# Fitting a minibinder to a Kocuria antitoxin domain

A valine near the end of the target's last helix offers a nonpolar foothold on a surface rich in acidic side chains. The target is an antitoxin Xre/MbcA/ParS-like toxin-binding domain-containing protein from Kocuria, and its partner here is a minibinder of 87 residues. Every structure and binding outcome below comes from computation, not experiment.

Target sequence: MATGHTSSMDTEAIKQERVQVVLARAREIWPNETAEEWMHGSNNVLEGARPIDLVRRGRTDEVLAALEVERA

Starting binder: SNGDTPEEKEERRRMFELLKKSVALALRLIREAKGASPEAKEEAMRKVFEFIEKYMKNKKIKKIPKMSLKIIKLAKDFIAEIKEILQ

Folding the sequences together gives this model.
């Protein structure tokens, strides 16, 4: 029973905080709905991965790089 | 120097697609470099952000009307640098 590992509020709170940081950056480019769609869509710079999945796994730097490509 | 033809716009689009693919490959190399130190991965990531800023956001690079061997060499040199950092 890995309750602390899988049910930690700090773990989900940290993941959500990372997501919110990236969303805030994406909203500099797009309206809220489009930024949300970008977070959940496959991304070619990320070789088909979804930004949301990578950010939740802690690969936030890669997602921020992909976002900066969009700003180019 | 004024206004782009459709051909110039398409060539610029292809240039940015090549640069985007180079960033994607660099990110993959960083992710898959199992033997690289955390410091090497961090340096490689810094080079990715520098490449985007210098060559994808730069107005001088955006005004090149014909992508050519220069852009291909730039992308190749970027990937070689990433590989060297990650040894």
């Amino acid at each position: 029973m890995a309750t602390g590992h899988t049910s930690s509020m700090d773990t989900e709170a940290i993941k959500q905080e990372r997501v919110q940081v990236v969303l805030a950056r994406a909203r500099e480019i797009w309206p809220n709905e489009t930024a949300e769609e970008w977070m959940h869509g496959s991304n070619n710079v990320l070789e088909g991965a979804r930004p949301i999945d990578l950010v939740r796994r802690g690969r936030t730097d890669e997602v921020l790089a992909a976002l900066e490509v969009e700003r180019a | 120097s004024n206004g782009d033809t459709p051909e110039e716009k398409e060539e610029r689009r292809r240039m940015f697609e090549l640069l985007k693919k180079s960033v994607a490959l660099a990110l993959r190399l960083i992710r898959e470099a199992k033997g690289a130190s955390p410091e090497a991965k961090e340096e490689a990531m810094r080079k990715v952000f520098e490449f985007i800023e210098k060559y994808m956001k730069n107005k001088k690079i955006k005004k090149i009307p014909k992508m050519s061997l220069k852009i291909i060499k730039l992308a190749k040199d970027f990937i070689a640098e990433i590989k060297e950092i990650l040894q």

That valine is the target's V69, and the binder's first two helices meet over it. Helix 1 also reaches the target loop carrying V45 and E47, while helix 2 follows the target helix from D61 onward. Each trial makes one or more substitutions in the template, meaning the best design so far, and is judged against it.

## The binder's arginines and the acidic patch

Trial 1 changes the binder's R to E at position 31 and F to V at position 49, and is predicted to weaken binding greatly. In the template, R31 on helix 1 forms salt bridges with target E47 and E62, while F49 on helix 2 rests on target L64, A65 and E68. The variant cannot be placed reliably. Charge repulsion and the loss of a broad aromatic surface are both plausible causes.

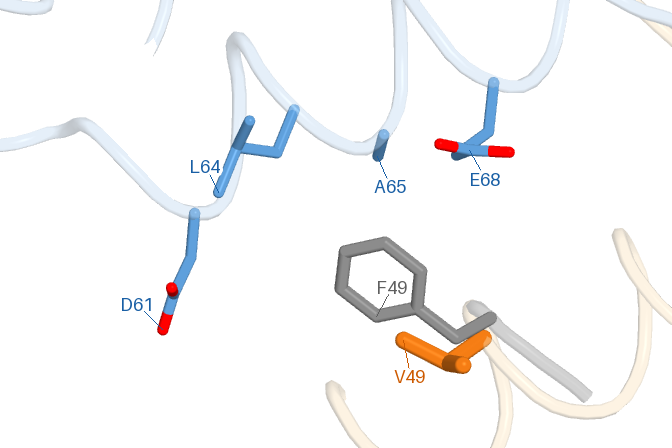
F to V at position 49, overlaid on the template's pose, with the old side chain gray, the new one orange and target D61, L64, A65 and E68 blue. In every panel, a dashed line is a polar contact in that particular model; the text counts only contacts that most of the models share.

Trial 2 pairs L to K at position 27 with R to E at position 28, giving a far poorer predicted binder. Both sit on helix 1, where L27 lies against target E62 and A65 and R28 forms a salt bridge with target E47. No dependable complex emerges. Lysine may be costly to tuck into the interface, and glutamate may repel E47, but the trial cannot separate these effects.

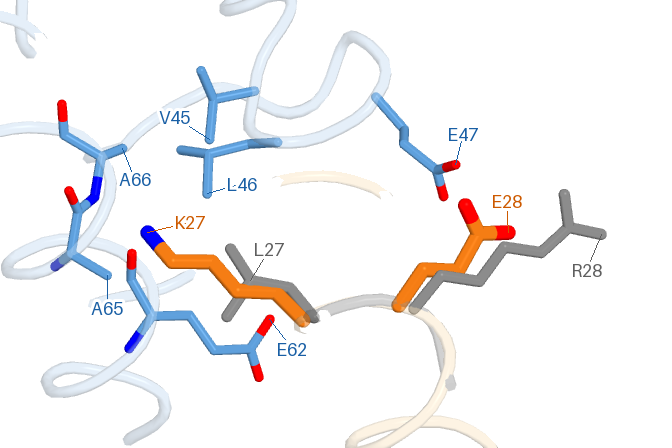
L to K at position 27 and R to E at position 28, overlaid on the template's pose near target V45, E47, E62 and A65.

In trial 3, R to E at position 28 comes with R to M at position 31, and the variant is predicted to bind much more weakly. The template's arginines both pair with target E47, and R31 also pairs with E62. The new binding geometry is uncertain, but neither replacement can offer these glutamates a positive charge.

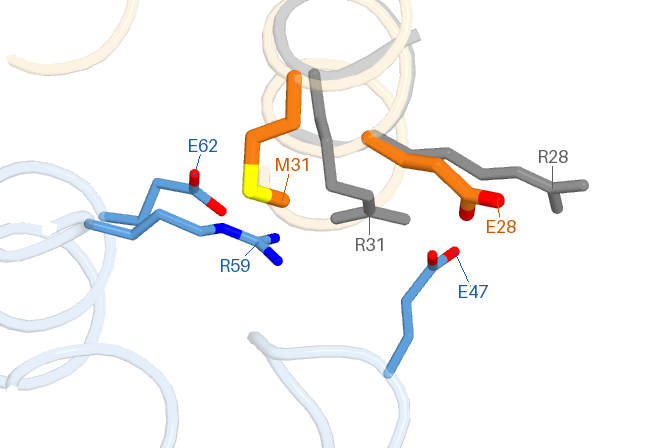
R to E at position 28 and R to M at position 31, overlaid on the template's pose beside target E47, R59 and E62.

## Along the target's last helix

Trial 4 substitutes K to R at position 57 and is predicted to be strongly deleterious. K57, on binder helix 2, forms a salt bridge with target E68 and lies against A72 and the positively charged R71. Arginine keeps the charge, yet the variant finds no convincing placement. Its broader tip might fit badly beside R71, though the contacts do not explain so large an effect.

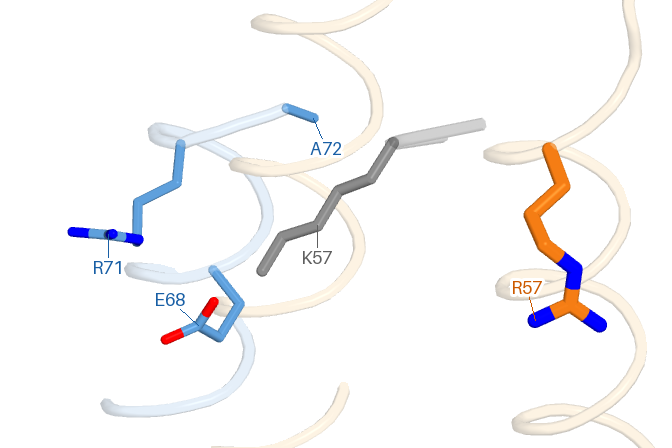
K to R at position 57, superimposed on the template's pose with target E68, R71 and A72.

Trial 5 combines R to Q at position 28 with K to P at position 57, which is predicted to diminish binding sharply. The substitutions remove the charges that pair with target E47 and E68, and the modelled complex becomes unreliable. Proline also lacks the backbone hydrogen that helices use, so it may disturb helix 2.

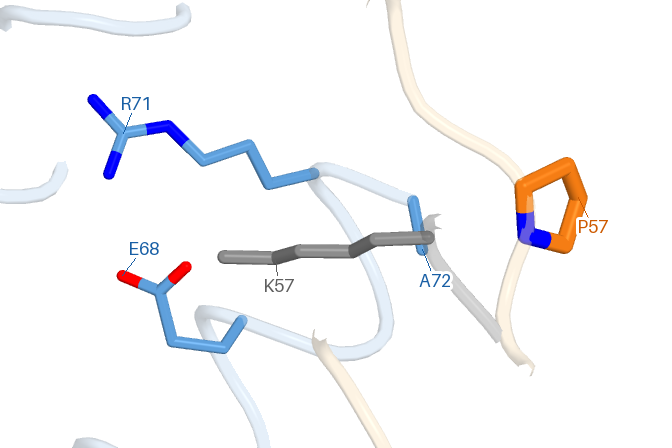
K to P at position 57, with target E68, R71 and A72.

With L to Y at position 27, trial 6 yields a much poorer predicted binder. The template's leucine fits against target E62 and A65, whereas the tyrosine variant has no well-defined position on the target. A reasonable inference is that this space suits a moderate aliphatic side chain better than a long, rigid ring with a polar tip.

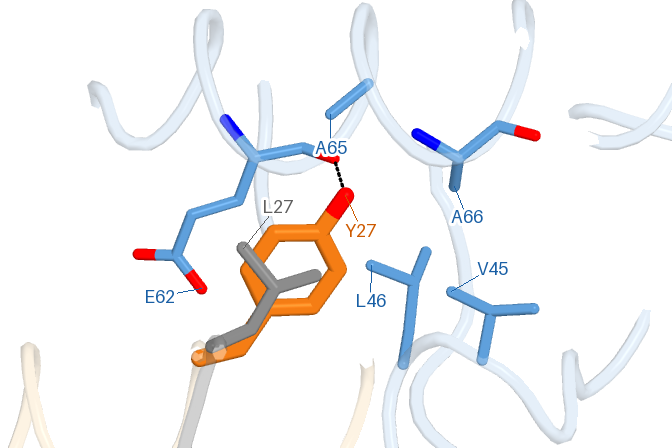
L to Y at position 27, among target V45, L46, E62, A65 and A66.

Trial 7 makes A to G at position 24 and K to M at position 57, and is predicted to weaken binding severely. A24 on helix 1 touches target V45. Glycine removes that methyl group and tends to loosen helices, while methionine cannot reproduce the lysine's salt bridge with target E68. Either could matter, and there is no trustworthy new pose to inspect.

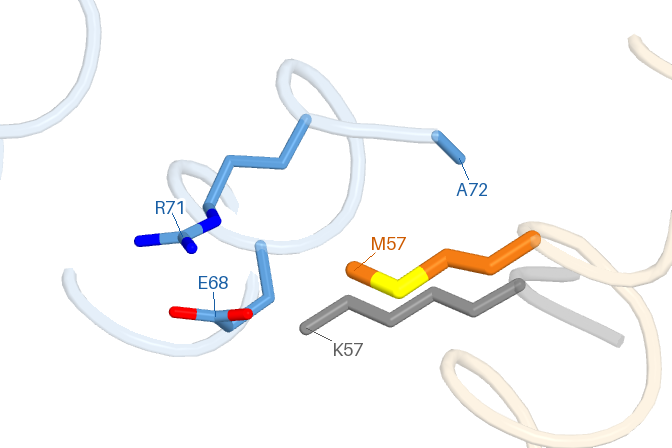
K to M at position 57, beside target E68, R71 and A72.

Trial 8 introduces L to H at position 27 and M to W at position 56, a pair predicted to be highly deleterious. In the template, L27 meets target E62 and A65, and M56 on helix 2 meets target V69. The variant's contacts are unresolved. A polar ring at one site or a bulky ring at the other may keep the helices from seating.

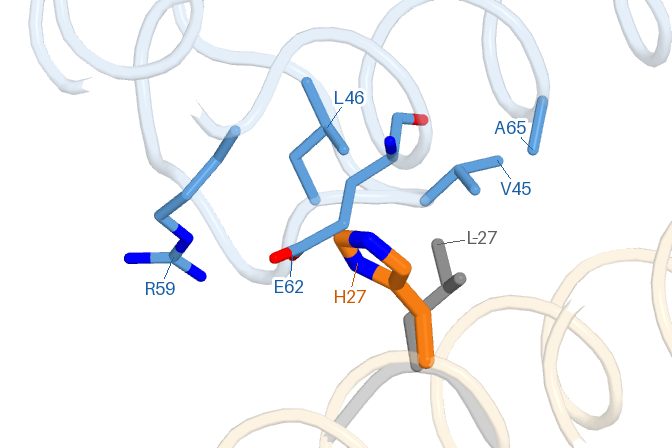
L to H at position 27, overlaid on the template's pose among target V45, L46, R59, E62 and A65.

## The target's loop and chain end

Trial 9 changes A to V at position 24 and is predicted to strengthen binding. Alanine touches only target V45; valine keeps that contact and reaches E47 as well. Its extra methyl groups probably fill spare room between helix 1 and the target loop. This design becomes the template, carrying V24 forward.

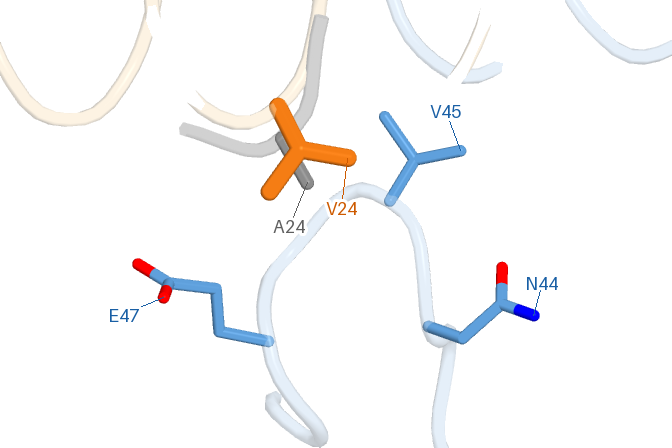
A to V at position 24, facing target N44, V45 and E47.

Trial 10, F to K at position 16, is predicted to be about neutral. F16 on helix 1 rests against A72, the last residue of the target chain, while the lysine makes no lasting contact. The ring's contribution therefore appears small or easily offset. The template keeps F16.

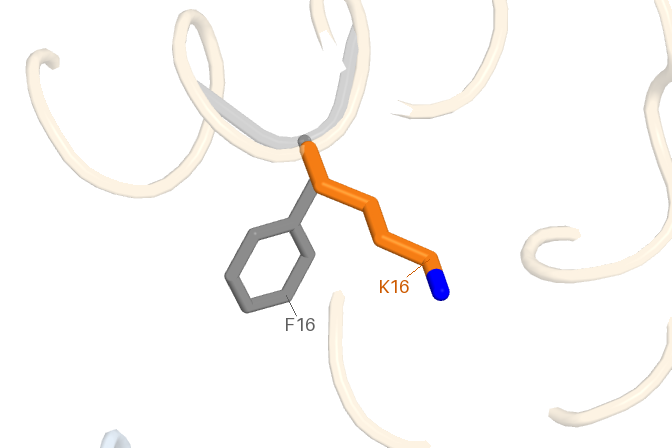
F to K at position 16, with the old binder overlaid on the new pose and no target residue near enough to draw.

Trial 11 joins V to R at position 24 with S to T at position 68, and the variant is predicted to bind more weakly. R24 retains the valine's contacts with target V45 and E47, and adds packing and a hydrogen bond with N44. Binder position 68, on helix 3, has no stable target contact before or after. These contacts leave the decline unexplained.

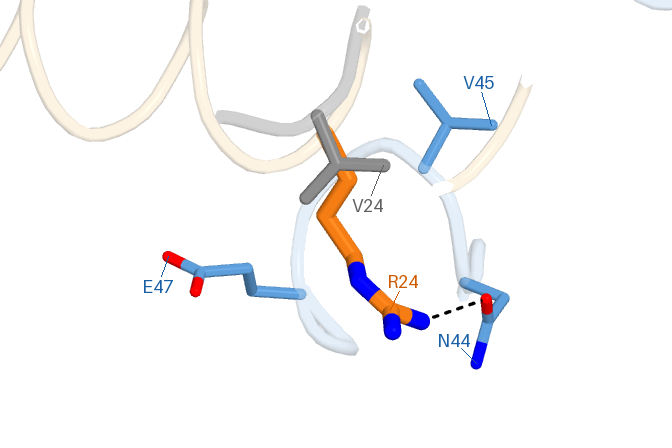
V to R at position 24, with target N44, V45 and E47.

Trial 12 makes V to R at position 24 alone, and is predicted to diminish binding greatly. Arginine again lies along target N44, V45 and E47, with hydrogen bonding to N44 that now includes its backbone. Binder E53 also stops sitting close to the like-charged target E68, which ought to help. Perhaps confining a long, charged side chain costs more than it returns in this template, but the contacts show no clear cause. V24 stays.

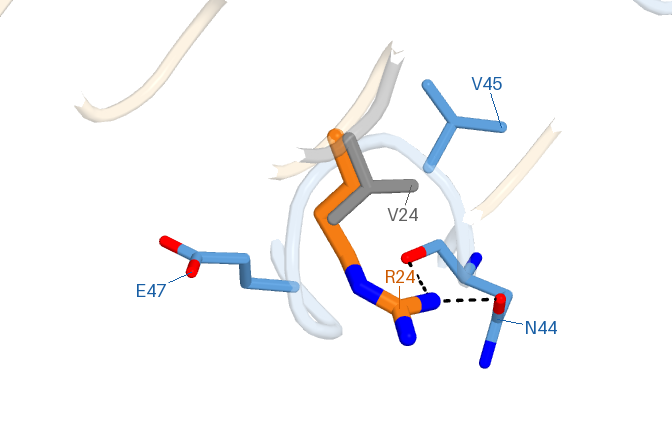
V to R at position 24, next to target N44, V45 and E47.

In trial 13, K to M at position 62 produces a far poorer predicted binder. K62 sits in a binder loop and only grazes target A72, yet the methionine variant has no reliable bound arrangement. So faint a contact does not account for the result, and an indirect effect on the loop is only a possibility.

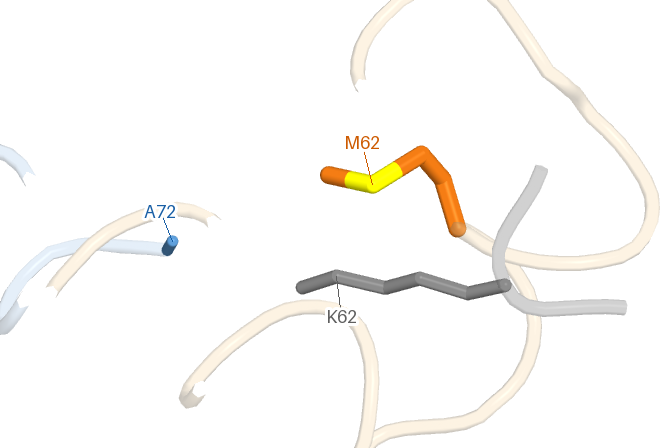
K to M at position 62, superimposed on the template's pose near target A72.

Trial 14 tries F to M at position 16 and leaves predicted binding essentially unchanged. Where phenylalanine leans on target A72, methionine merely brushes it. As in trial 10, giving up the ring seems to cost little, and the template remains the same.

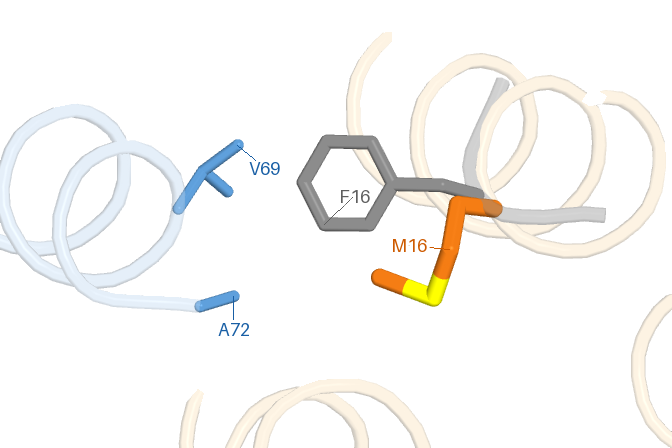
F to M at position 16, beside target V69 and A72.

## The binder helices around target E68 and V69

Trial 15 combines F to R at position 49 with K to F at position 57, and is predicted to weaken binding drastically. Helix 2 loses both the ring covering target L64, A65 and E68 and the charge paired with E68. No credible pose results. A charge facing the nonpolar L64 and A65, or a ring facing the acidic E68, could be the mismatch.

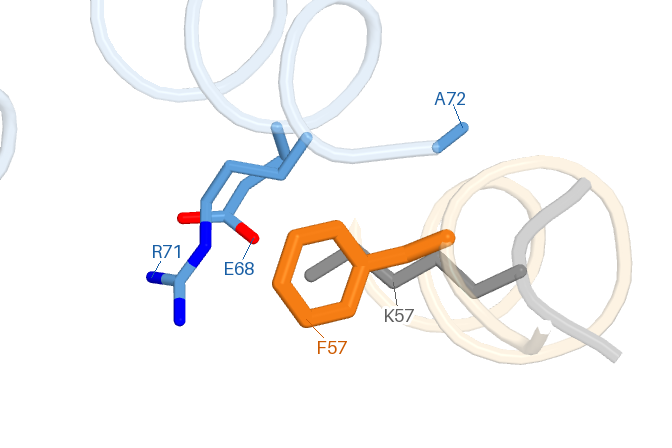
K to F at position 57, overlaid on the template's pose with target E68, R71 and A72.

Trial 16 pairs F to H at position 16 with K to V at position 20, and the variant is predicted to bind far more weakly. In the template, F16 touches target A72 and K20 on helix 1 spans target V45 and V69. The new contacts cannot be assigned with confidence. Since position 16 tolerates other substitutions, valine's shorter reach is a suspect, although histidine is never tested alone.

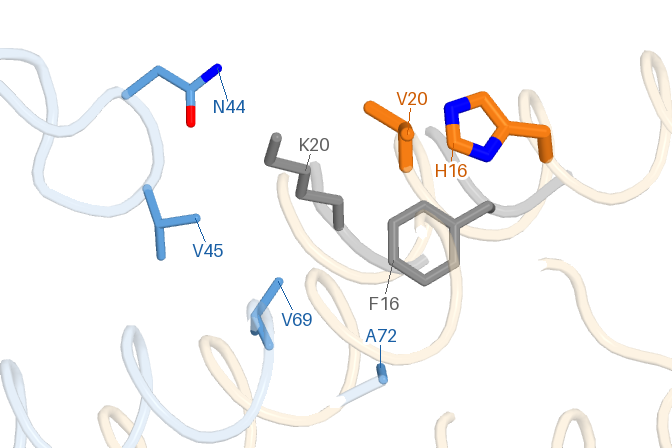
F to H at position 16 and K to V at position 20, overlaid on the template's pose near target N44, V45, V69 and A72.

Trial 17 pairs F to K at position 16 with V to R at position 24, and is predicted to boost binding greatly. In place of the ring resting on target A72, K16 hydrogen bonds to the backbone of V69 and A72 and lies against V69. R24 keeps the contacts with target V45 and E47 and adds packing and a hydrogen bond at N44.

The surrounding interface shifts too. Binder L19 gains contact with target V69, and binder V23 with V45 and V69. Meanwhile, binder R31 stops packing against target R59, M56 leaves target V69, and K57 loses its salt bridge to target E68. Alone, K16 is predicted to be neutral and R24 strongly deleterious, so the gain belongs to the pair. Together they may hold helix 1 in a position that neither secures separately. Both are kept.

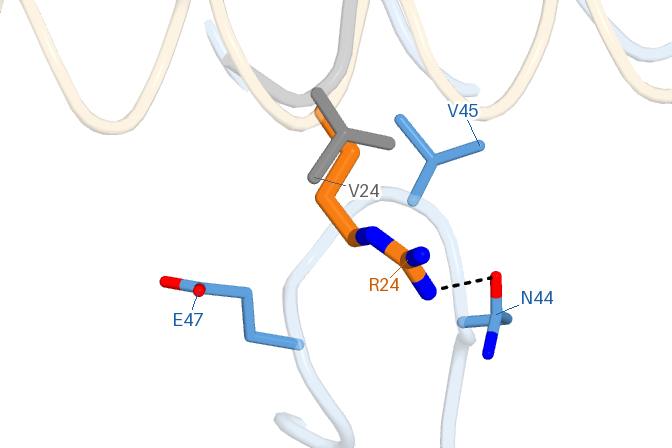
V to R at position 24, alongside target N44, V45 and E47.

## The whole interface

The design from trial 17 is the best overall, a far better predicted binder than the start, with a confidently modelled interface. It differs by F to K at position 16 and A to R at position 24, the latter reached by way of valine.

Final binder: SNGDTPEEKEERRRMKELLKKSVRLALRLIREAKGASPEAKEEAMRKVFEFIEKYMKNKKIKKIPKMSLKIIKLAKDFIAEIKEILQ

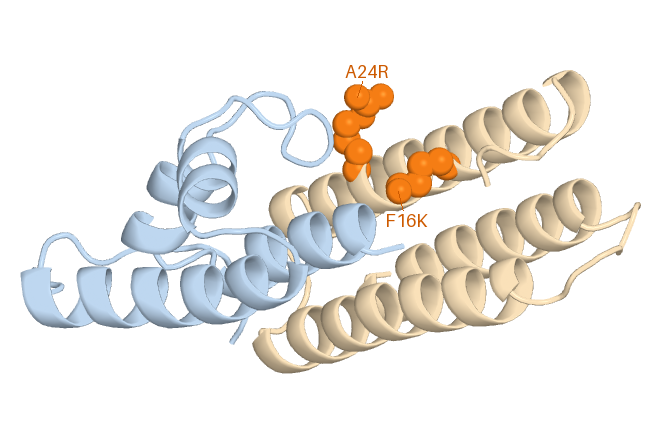
The final complex, with the target pale blue, the binder pale orange and the substituted side chains K16 and R24 as orange spheres.

The predictions favor a nonpolar core bordered by long, positively charged side chains. Binder L19, V23 and I52 cover target V69, K20 and V23 meet target V45, and aromatic F49 lies over target L64, A65 and E68. Leucine is favored at position 27, where every variant with a polar, charged or aromatic replacement is a much poorer predicted binder, though only tyrosine is tested alone.

At the border, the predictions favor R28 and R31 facing the acidic patch of target E47 and E62, together with K16 at the target's chain end and R24 at target N44. Those last two belong together: with phenylalanine at position 16, valine is the preferred residue tried at 24.

The predictions argue against acidic residues at binder positions 28 and 31 and against losing the ring at 49, although that evidence comes from paired substitutions. They also favor leaving the binder's K57 and K62 alone. Neither holds a steady target contact in the final complex, yet a single substitution at either is predicted to weaken binding greatly in an earlier template.